# A minibinder against the ATP synthase epsilon chain

The target was the ATP synthase epsilon chain from Brucella abortus.

Target sequence: MAQAFQFELVSPERLLLSAQVTEVVIPGSEGYLTALAGHSPLMTTIMPGVVSVKLADGKTDSYVVFGGFADITPQGCTVLAESATHVDDIDPADIQHRIDHARKVLEDASSNEHRTKAEIFLHQLMTLQGAILPA

Starting binder sequence: MEELVSEIRMLALDDPGFMERIIDKLRIIRDWFKRNPGASDGENRKFIKKMKKLLQQELDDFLAANQ

Predicted complex (target, then binder):
Amino acid sequence: MAQAFQFELVSPERLLLSAQVTEVVIPGSEGYLTALAGHSPLMTTIMPGVVSVKLADGKTDSYVVFGGFADITPQGCTVLAESATHVDDIDPADIQHRIDHARKVLEDASSNEHRTKAEIFLHQLMTLQGAILPA
Amino acid sequence: MEELVSEIRMLALDDPGFMERIIDKLRIIRDWFKRNPGASDGENRKFIKKMKKLLQQELDDFLAANQ
């Protein structure tokens, strides 16, 4: 039987989810990662992508995030999103606007390091757009 | 606030100490919302304004230390 642990999804202005879950899948800086009960401590940044959870009652839920932080501990996991929207509420035009903004950030990058980070962020937004738009 | 956190994220990726300081502040935001589910819009804005100042100070301190 899968062990439950506490999960919170927070944006700067509200708490979007606080629940017992058995699994969280997070778009980390080096790829998607899965947190289960007892996961080793990890602090990392979050790329644009989908945060997915399995609730303790067996239901699944998903949120689109546009960057942020993950704070994983053996006792619980918090996603601290810059911006987050439930998958059912996502607006394709908002994703496009975020892509357009990320292109400007890339064009304005002042160093190779900033350019590389901006390229990765833009790529993850484009991947997200392709993953959530209807075929 | 979204823009501030976005700028901080880009810097924190390469600096574990800075990331820890930022996550400590974000935990305060999480805990406040958990403790105050019935807070008014005004109470929320006042709290978030306070946290924005703290996050801005962390960013400013980080930039100054890395000149």

Every structure and binding outcome described here came from prediction, and none was measured.

## Binder helix 1 and the surface around target Glu82

The first mutant, p.Glu2His/p.Arg9Thr, changed two charged residues in helix 1. Binder Glu2 had lain against target Glu82 and Ser83 and formed a salt bridge with Arg98. Binder Arg9 had reached across target Thr45, Gly67, Gly68, Phe69 and Phe121 and paired with Glu82. In this variant, the binder's predicted hold on the target was weaker. His2 hydrogen-bonded to target Glu82, while Thr9 reached only Thr45 and Phe69. The lost salt bridges probably mattered, though their effects could not be separated. The starting design remained the template, the best design so far and the basis for the next mutant.

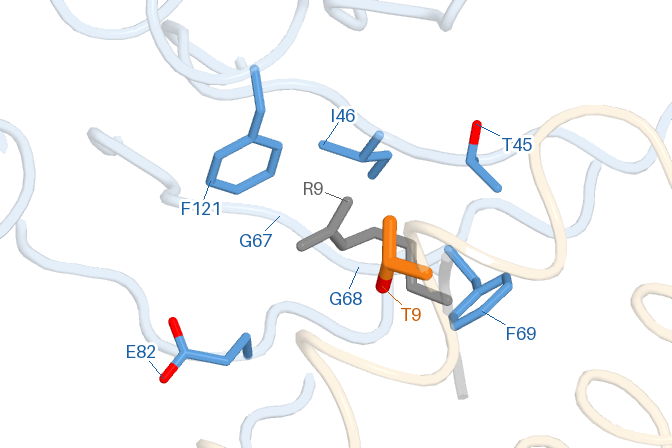
The p.Arg9Thr site, with the old side chain in gray, the new one in orange and target residues, including Thr45, Phe69 and Glu82, in blue. Only one of the repeated predictions is pictured each time, with dashes for its possible hydrogen bonds; the description keeps to bonds found in a majority of the models.

In p.Arg9Thr/p.Leu26Tyr, the same threonine accompanied a change in helix 2, where binder Leu26 had rested on target Phe69 and Leu80. Once the pair was introduced, the modelled interaction weakened. Tyr26 met target Pro12 and Leu80, Thr9 touched only Gly67 and Gly68, and binder Met10 and Asp14 lost their polar links to target Lys117. Removal of Arg9, common to both mutants, was a plausible cause.

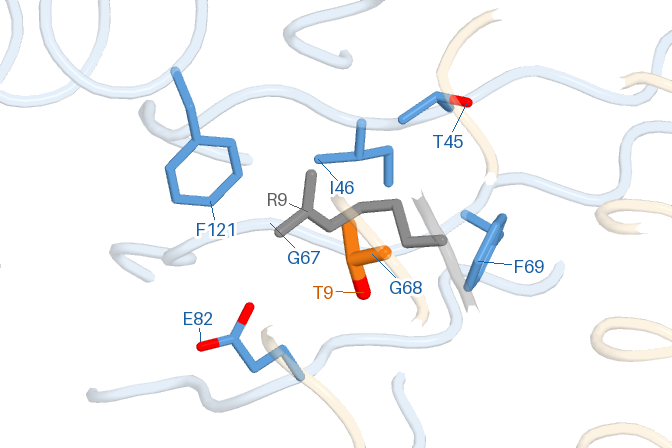
The p.Arg9Thr site with target Gly67, Gly68, Phe69 and Glu82.

The mutant p.Asp14Trp/p.Lys34Asn altered two separate ion pairs. Binder Asp14, in helix 1, had paired with target Lys117 while lying near the like-charged Glu113, and binder Lys34, in helix 2, had paired with target Glu8. Carrying both mutations, the binder formed a far weaker predicted interaction than the template did. It could not be placed reliably, so no new contacts could be assigned. The two salt bridges may have helped to orient the helices.

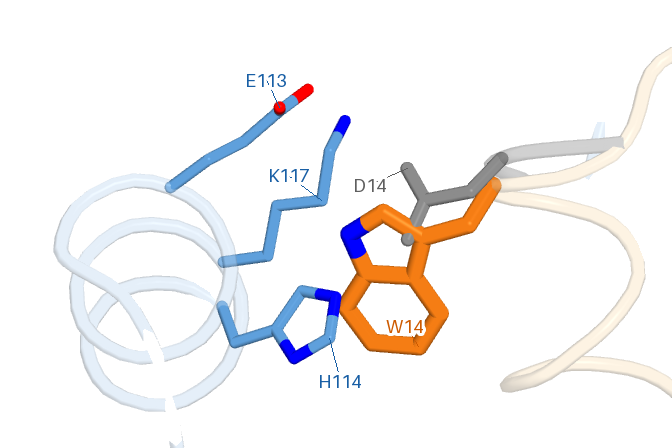
The p.Asp14Trp site near target Glu113, His114 and Lys117, with the old binder laid onto the new pose.

Next, p.Ser6Tyr/p.Arg9Val replaced binder Ser6, which only grazed target Glu82, along with the arginine paired to that glutamate. The computed effect was a slight reduction in target engagement. Val9 kept contact with target Thr45, Gly68 and Phe69, and Tyr6 reached Val105 and Phe121. The added aromatic packing may have partly offset the missing salt bridge.

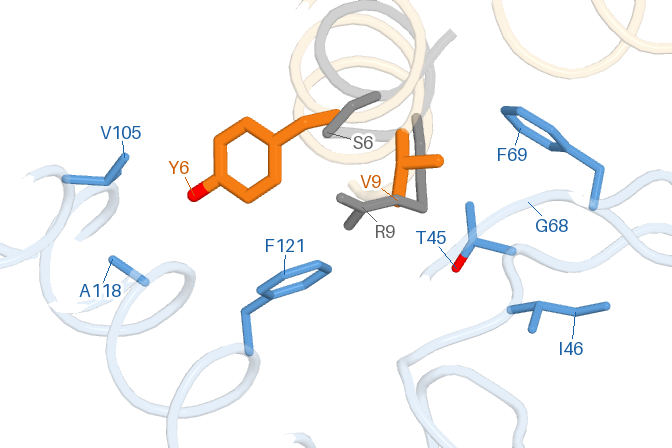
The p.Ser6Tyr/p.Arg9Val sites with target Thr45, Phe69, Val105 and Phe121.

The mutation p.Leu13Val shortened a helix 1 side chain that had leaned on target Thr45. This variant's predicted engagement intensified, and it became the template. Val13 retained Thr45 and also touched target Lys117. A smaller residue may simply have fitted this spot more easily than leucine.

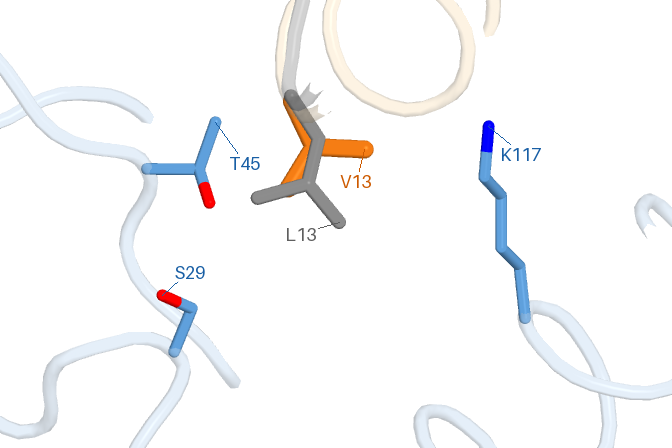
The p.Leu13Val site with target Ser29, Thr45 and Lys117.

## The patch around target Pro12, Phe69 and Leu80

With p.Leu26Phe, an aromatic ring replaced the binder leucine lying on target Phe69 and Leu80. The binder's predicted hold was essentially unchanged, and the template kept leucine. Phe26 preserved both contacts and added target Pro12, suggesting that the patch had room for a larger hydrophobic residue but no need of one.

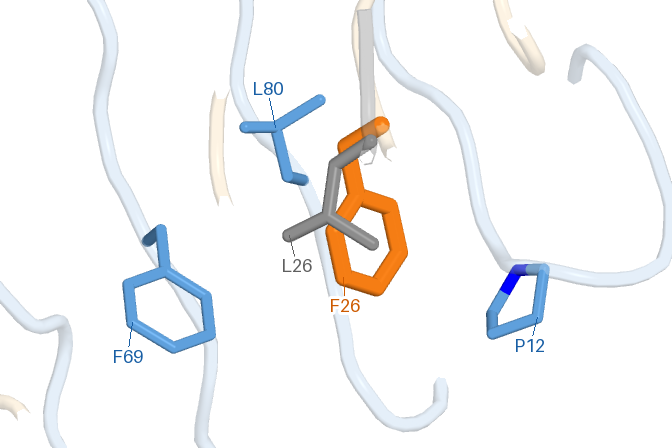
The p.Leu26Phe site with target Pro12, Phe69 and Leu80.

The mutant p.Arg9Leu/p.Ile29Asp removed the arginine paired with target Glu82 and put a charge at binder position 29, in helix 2, where isoleucine had skimmed target Val10, Ser11 and Pro12. Once these mutations were introduced, the computed interaction weakened greatly. No trustworthy arrangement of the complex emerged. Losing the salt bridge and placing a carboxylate beside a largely nonpolar surface could each have contributed.

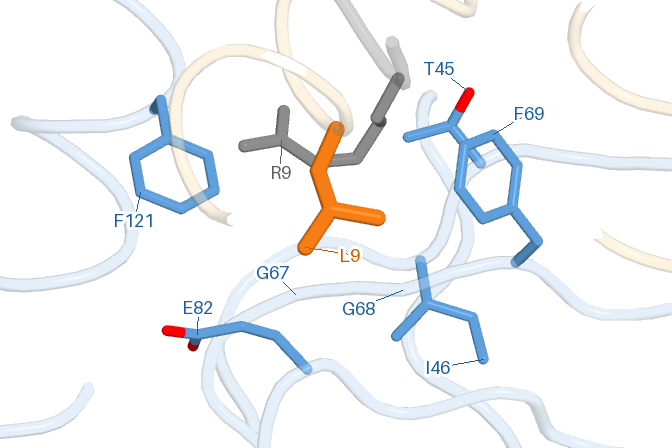
The p.Arg9Leu site with target Thr45, Phe69, Glu82 and Phe121.

In p.Arg9Ser/p.Arg30His, binder Arg9 was exchanged together with Arg30, a helix 2 residue that had contacted target Glu8 and Val10 and hydrogen-bonded to Thr78. Carrying this pair, the binder formed a much weaker predicted interaction than the template did. Ser9 touched just target Gly68 and Phe69, and His30 met Val10 and Leu15. Binder Glu2 also lay close to target Glu82. The shorter side chains apparently could not replace the arginines' polar bonds, and repulsion between the glutamates may have added to the cost.

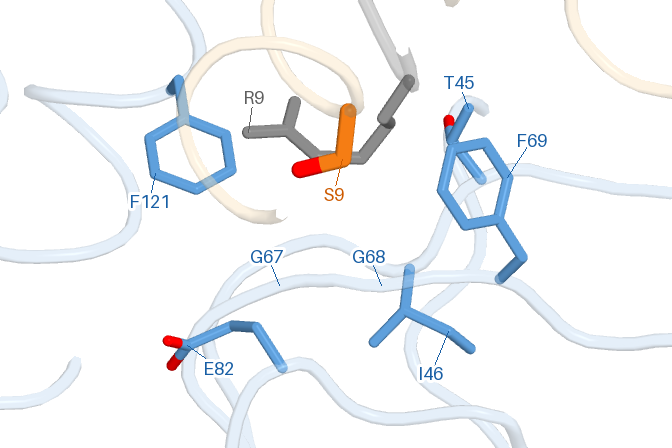
The p.Arg9Ser site with target Gly68, Phe69 and Glu82.

The single mutation p.Ile29Trp enlarged the binder residue that sat at the edge of target Val10, Ser11 and Pro12. Modelled engagement was reduced relative to the template. Trp29 packed against target Pro12 and Leu80 and hydrogen-bonded to the Pro12 backbone, but binder Glu2 lost its packing against target Glu82 and Ser83. The bulky ring may have shifted the binder, so that a local gain carried a cost elsewhere.

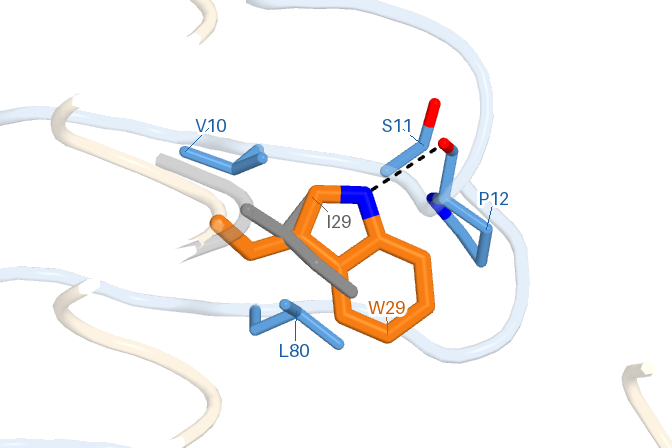
The p.Ile29Trp site with target Val10, Ser11, Pro12 and Leu80.

In helix 3, p.Ile48Tyr changed a binder residue that touched target Pro12. This variant's predicted engagement remained steady, and the mutation was not kept. Tyr48 extended to target Glu13 while retaining Pro12, and other contacts came and went. The position seemed to tolerate a ring without profiting from it.

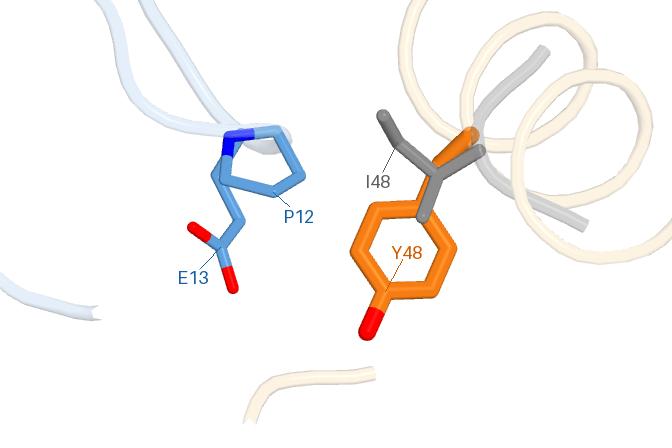
The p.Ile48Tyr site with target Pro12 and Glu13.

## The flanks near target Phe121, Lys117 and Arg14

The mutation p.Ser6His returned to the binder serine that lay just within reach of target Glu82. In this variant, the binder's computed hold was about the same. His6 hydrogen-bonded to Glu82 and touched target Phe121, while binder Arg9 lost its packing against Glu82. One contact may have been traded for another, and serine stayed in the template.

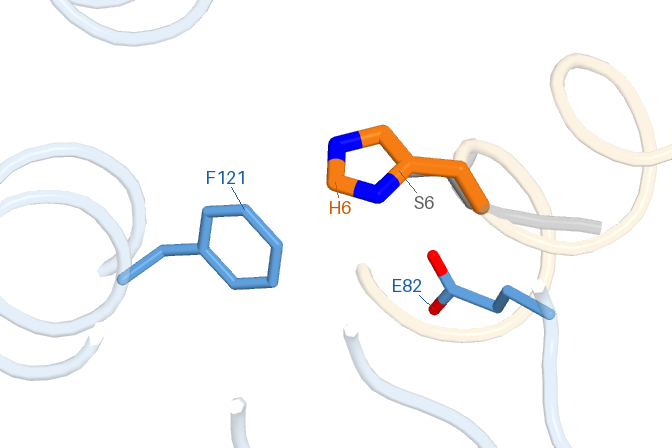
The p.Ser6His site with target Glu82 and Phe121.

With p.Asp14Tyr, the binder gave up the charge that faced both target Lys117 and Glu113. Once it was introduced, the predicted interaction probably weakened. Tyr14 lay against target Glu113, His114 and Lys117, but the salt bridge was gone, as was the backbone hydrogen bond from binder Met10 to Lys117. Together with the earlier tryptophan mutant, this hinted that pairing with Lys117 was worth more than aromatic packing.

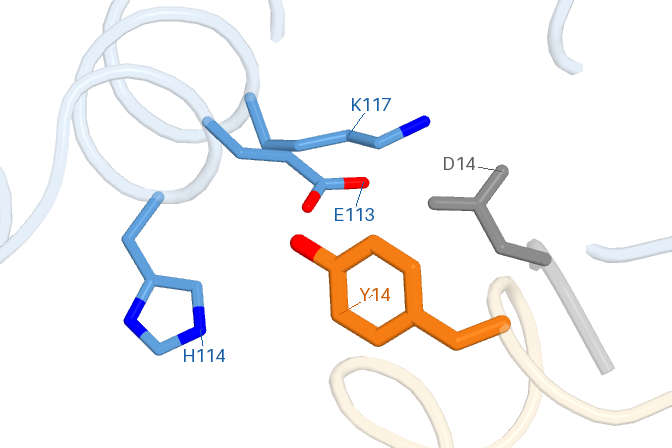
The p.Asp14Tyr site with target Glu113, His114 and Lys117.

On helix 2, p.Phe33Leu removed a ring that had spanned target Pro12, Glu13, Arg14 and Leu15. Carrying leucine, the binder formed a modelled interaction that roughly matched the template's, and the template was retained. Leu33 touched only target Glu13 and Arg14, so the ring's wider nonpolar contact apparently contributed little by itself.

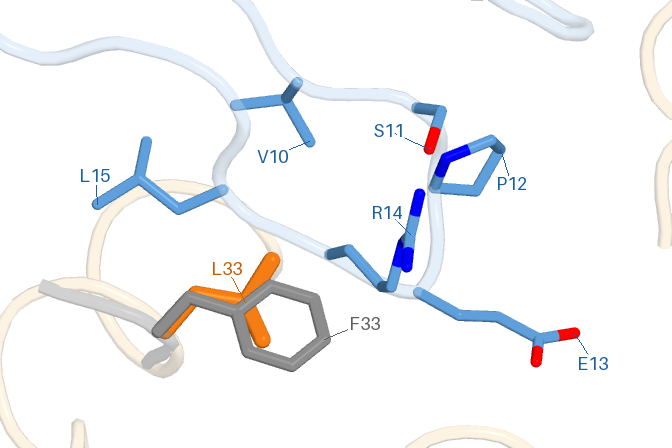
The p.Phe33Leu site with target Pro12, Glu13, Arg14 and Leu15.

The mutation p.Val13Gly deleted the binder side chain that touched target Thr45 and Lys117. Predicted engagement held steady, and valine was kept. Gly13 scarcely reached Thr45, which binder Met19 now contacted. The earlier gain from valine therefore seemed to owe more to removing leucine than to touching Lys117.

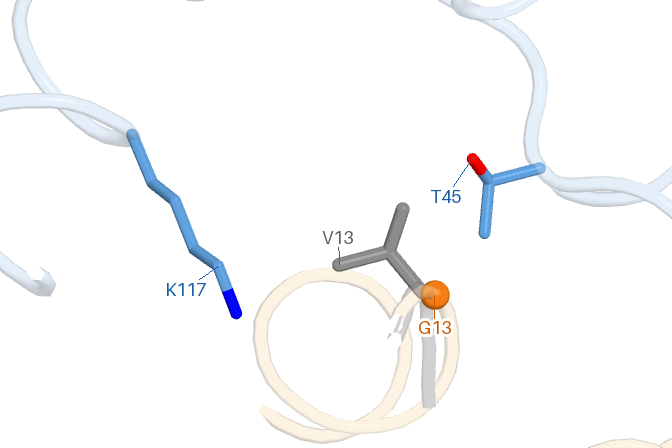
The p.Val13Gly site with target Thr45 and Lys117.

Next, p.Phe33Tyr added a hydroxyl to the binder ring lying along target Pro12 through Leu15. Computed engagement improved, and this mutant became the template. Tyr33 kept the ring's contacts, added target Val10 and hydrogen-bonded to the backbone of Pro12 and Glu13. Since leucine and phenylalanine had performed alike, these bonds, which neither side chain could make, were the likeliest explanation.

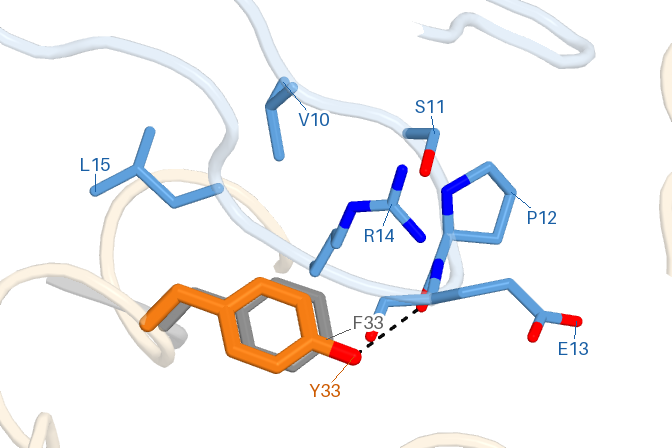
The p.Phe33Tyr site with target Val10, Pro12, Glu13 and Arg14.

## The surface around target Asp71 and the face of binder helix 1

The mutant p.Val5Leu/p.Glu20Arg enlarged binder Val5, which touched target Glu82, and reversed the charge of binder Glu20, which rested on target Met43. In this variant, the binder's predicted hold was stronger, and both mutations entered the template. Leu5 still met Glu82, while Arg20 kept Met43 and formed a salt bridge with target Asp71. Binder Arg30 also paired with target Glu8. Better charge matching was a plausible reason, although neither mutation was tested alone.

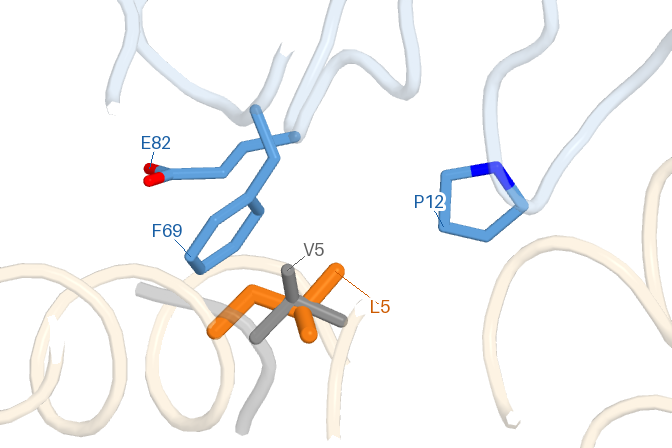
The p.Val5Leu site with target Pro12, Phe69 and Glu82.

In p.Arg9Tyr/p.Met10Trp, two neighbours in helix 1 became aromatic. Binder Arg9 had contacted target Thr45, Phe69 and Phe121 and paired with Glu82, while binder Met10 had made a backbone hydrogen bond to target Lys117. Once the rings were introduced, the modelled interaction weakened. Tyr9 hydrogen-bonded to the backbone of target Ile46, and Trp10 spread over Val105, His114, Lys117, Ala118 and Phe121. This broad packing apparently did not repay the lost polar bonds, which also included the bridge from binder Arg30 to target Glu8.

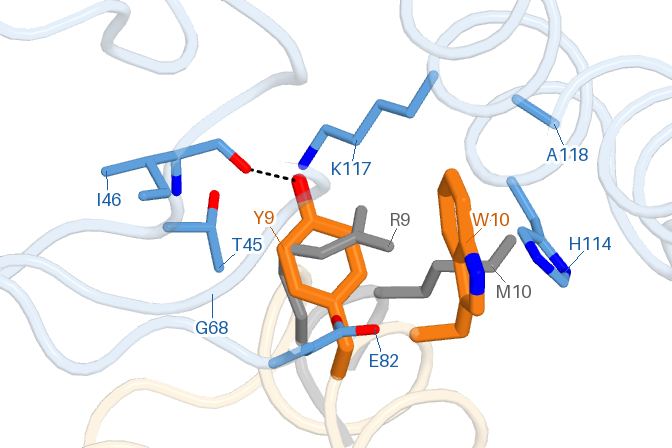
The p.Arg9Tyr/p.Met10Trp sites with target Ile46, Glu82, His114 and Lys117.

The mutant p.Arg27Leu/p.Asp41Glu changed binder Arg27, a helix 2 partner of target Asp71, and binder Asp41, a helix 3 residue with no consistent target contact. Carrying both, the binder formed a stronger predicted interaction and became the template. Leu27 settled against target Thr78 and Leu80, while Glu41 again made no lasting contact. With binder Arg20 already paired to Asp71, position 27 may have been better used for nonpolar packing, though a contribution from Glu41 could not be excluded.

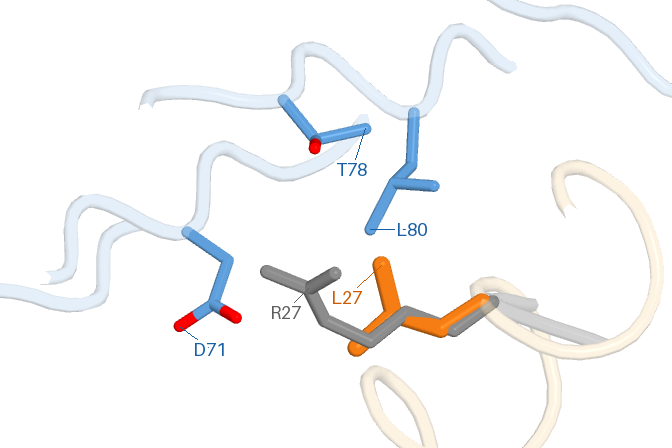
The p.Arg27Leu site with target Asp71, Thr78 and Leu80.

The mutation p.Val13Glu placed a charge where binder valine had touched target Thr45. This variant's computed engagement remained about level, and the template stood. The new glutamate only brushed target Ser29, Thr45 and Lys117, consistent with a position that supplied little direct binding.

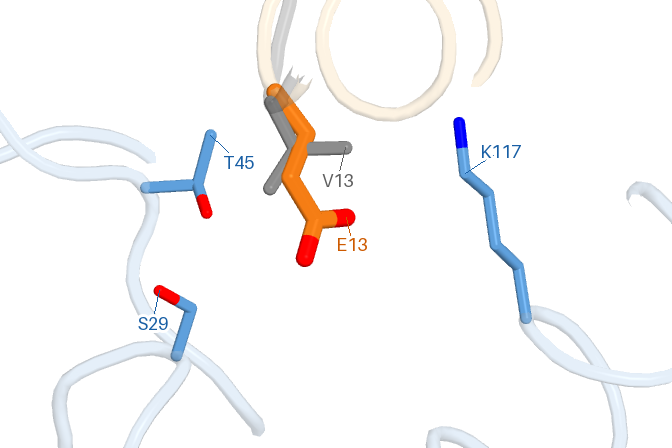
The p.Val13Glu site with target Ser29, Thr45 and Lys117.

## The whole interface

The best design carried p.Val5Leu/p.Leu13Val/p.Glu20Arg/p.Arg27Leu/p.Phe33Tyr/p.Asp41Glu. Its predicted binding was far better than that of the starting design, and its interface was modelled with confidence.

Final binder sequence: MEELLSEIRMLAVDDPGFMRRIIDKLLIIRDWYKRNPGASEGENRKFIKKMKKLLQQELDDFLAANQ

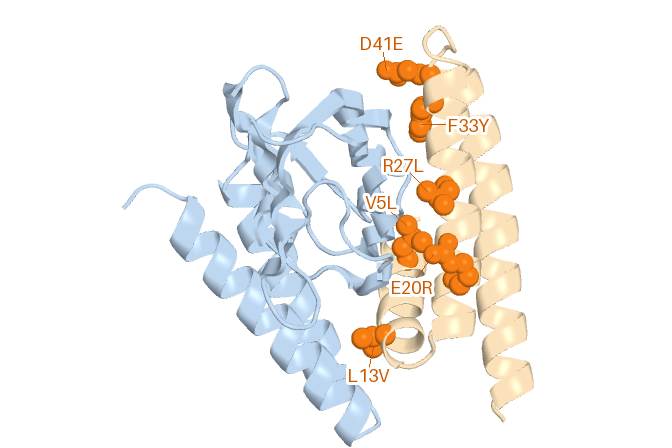
The whole final complex, with the target in pale blue, the binder in pale orange and side chains that differ from the start as orange spheres.

The predictions favored a nonpolar center bordered by well-matched polar groups. Binder Met19, Ile22, Ile23, Leu26 and Leu27 covered the target surface around Met43, Phe69 and Leu80. Around them, binder Arg9 paired with target Glu82, Arg20 with Asp71, and Arg30 and Lys34 with Glu8, while binder Glu2 and Asp14 met target Arg98 and Lys117. The clearest single preferences in the binder were tyrosine at position 33, able to bond to the target backbone, and valine over leucine at position 13, where glycine and glutamate served about as well. Leu5 with Arg20, and Leu27 with Glu41, were supported only as pairs.

The predictions disfavored every mutant that replaced binder Arg9, although each carried another mutation too. They also argued against tryptophan at position 29 and, less firmly, against aspartate there or an aromatic residue at position 14. Larger side chains introduced singly at positions 6, 26 and 48 added contacts without predicted benefit. Overall, they favored keeping the target's charged residues paired and avoiding added bulk that cost those pairings.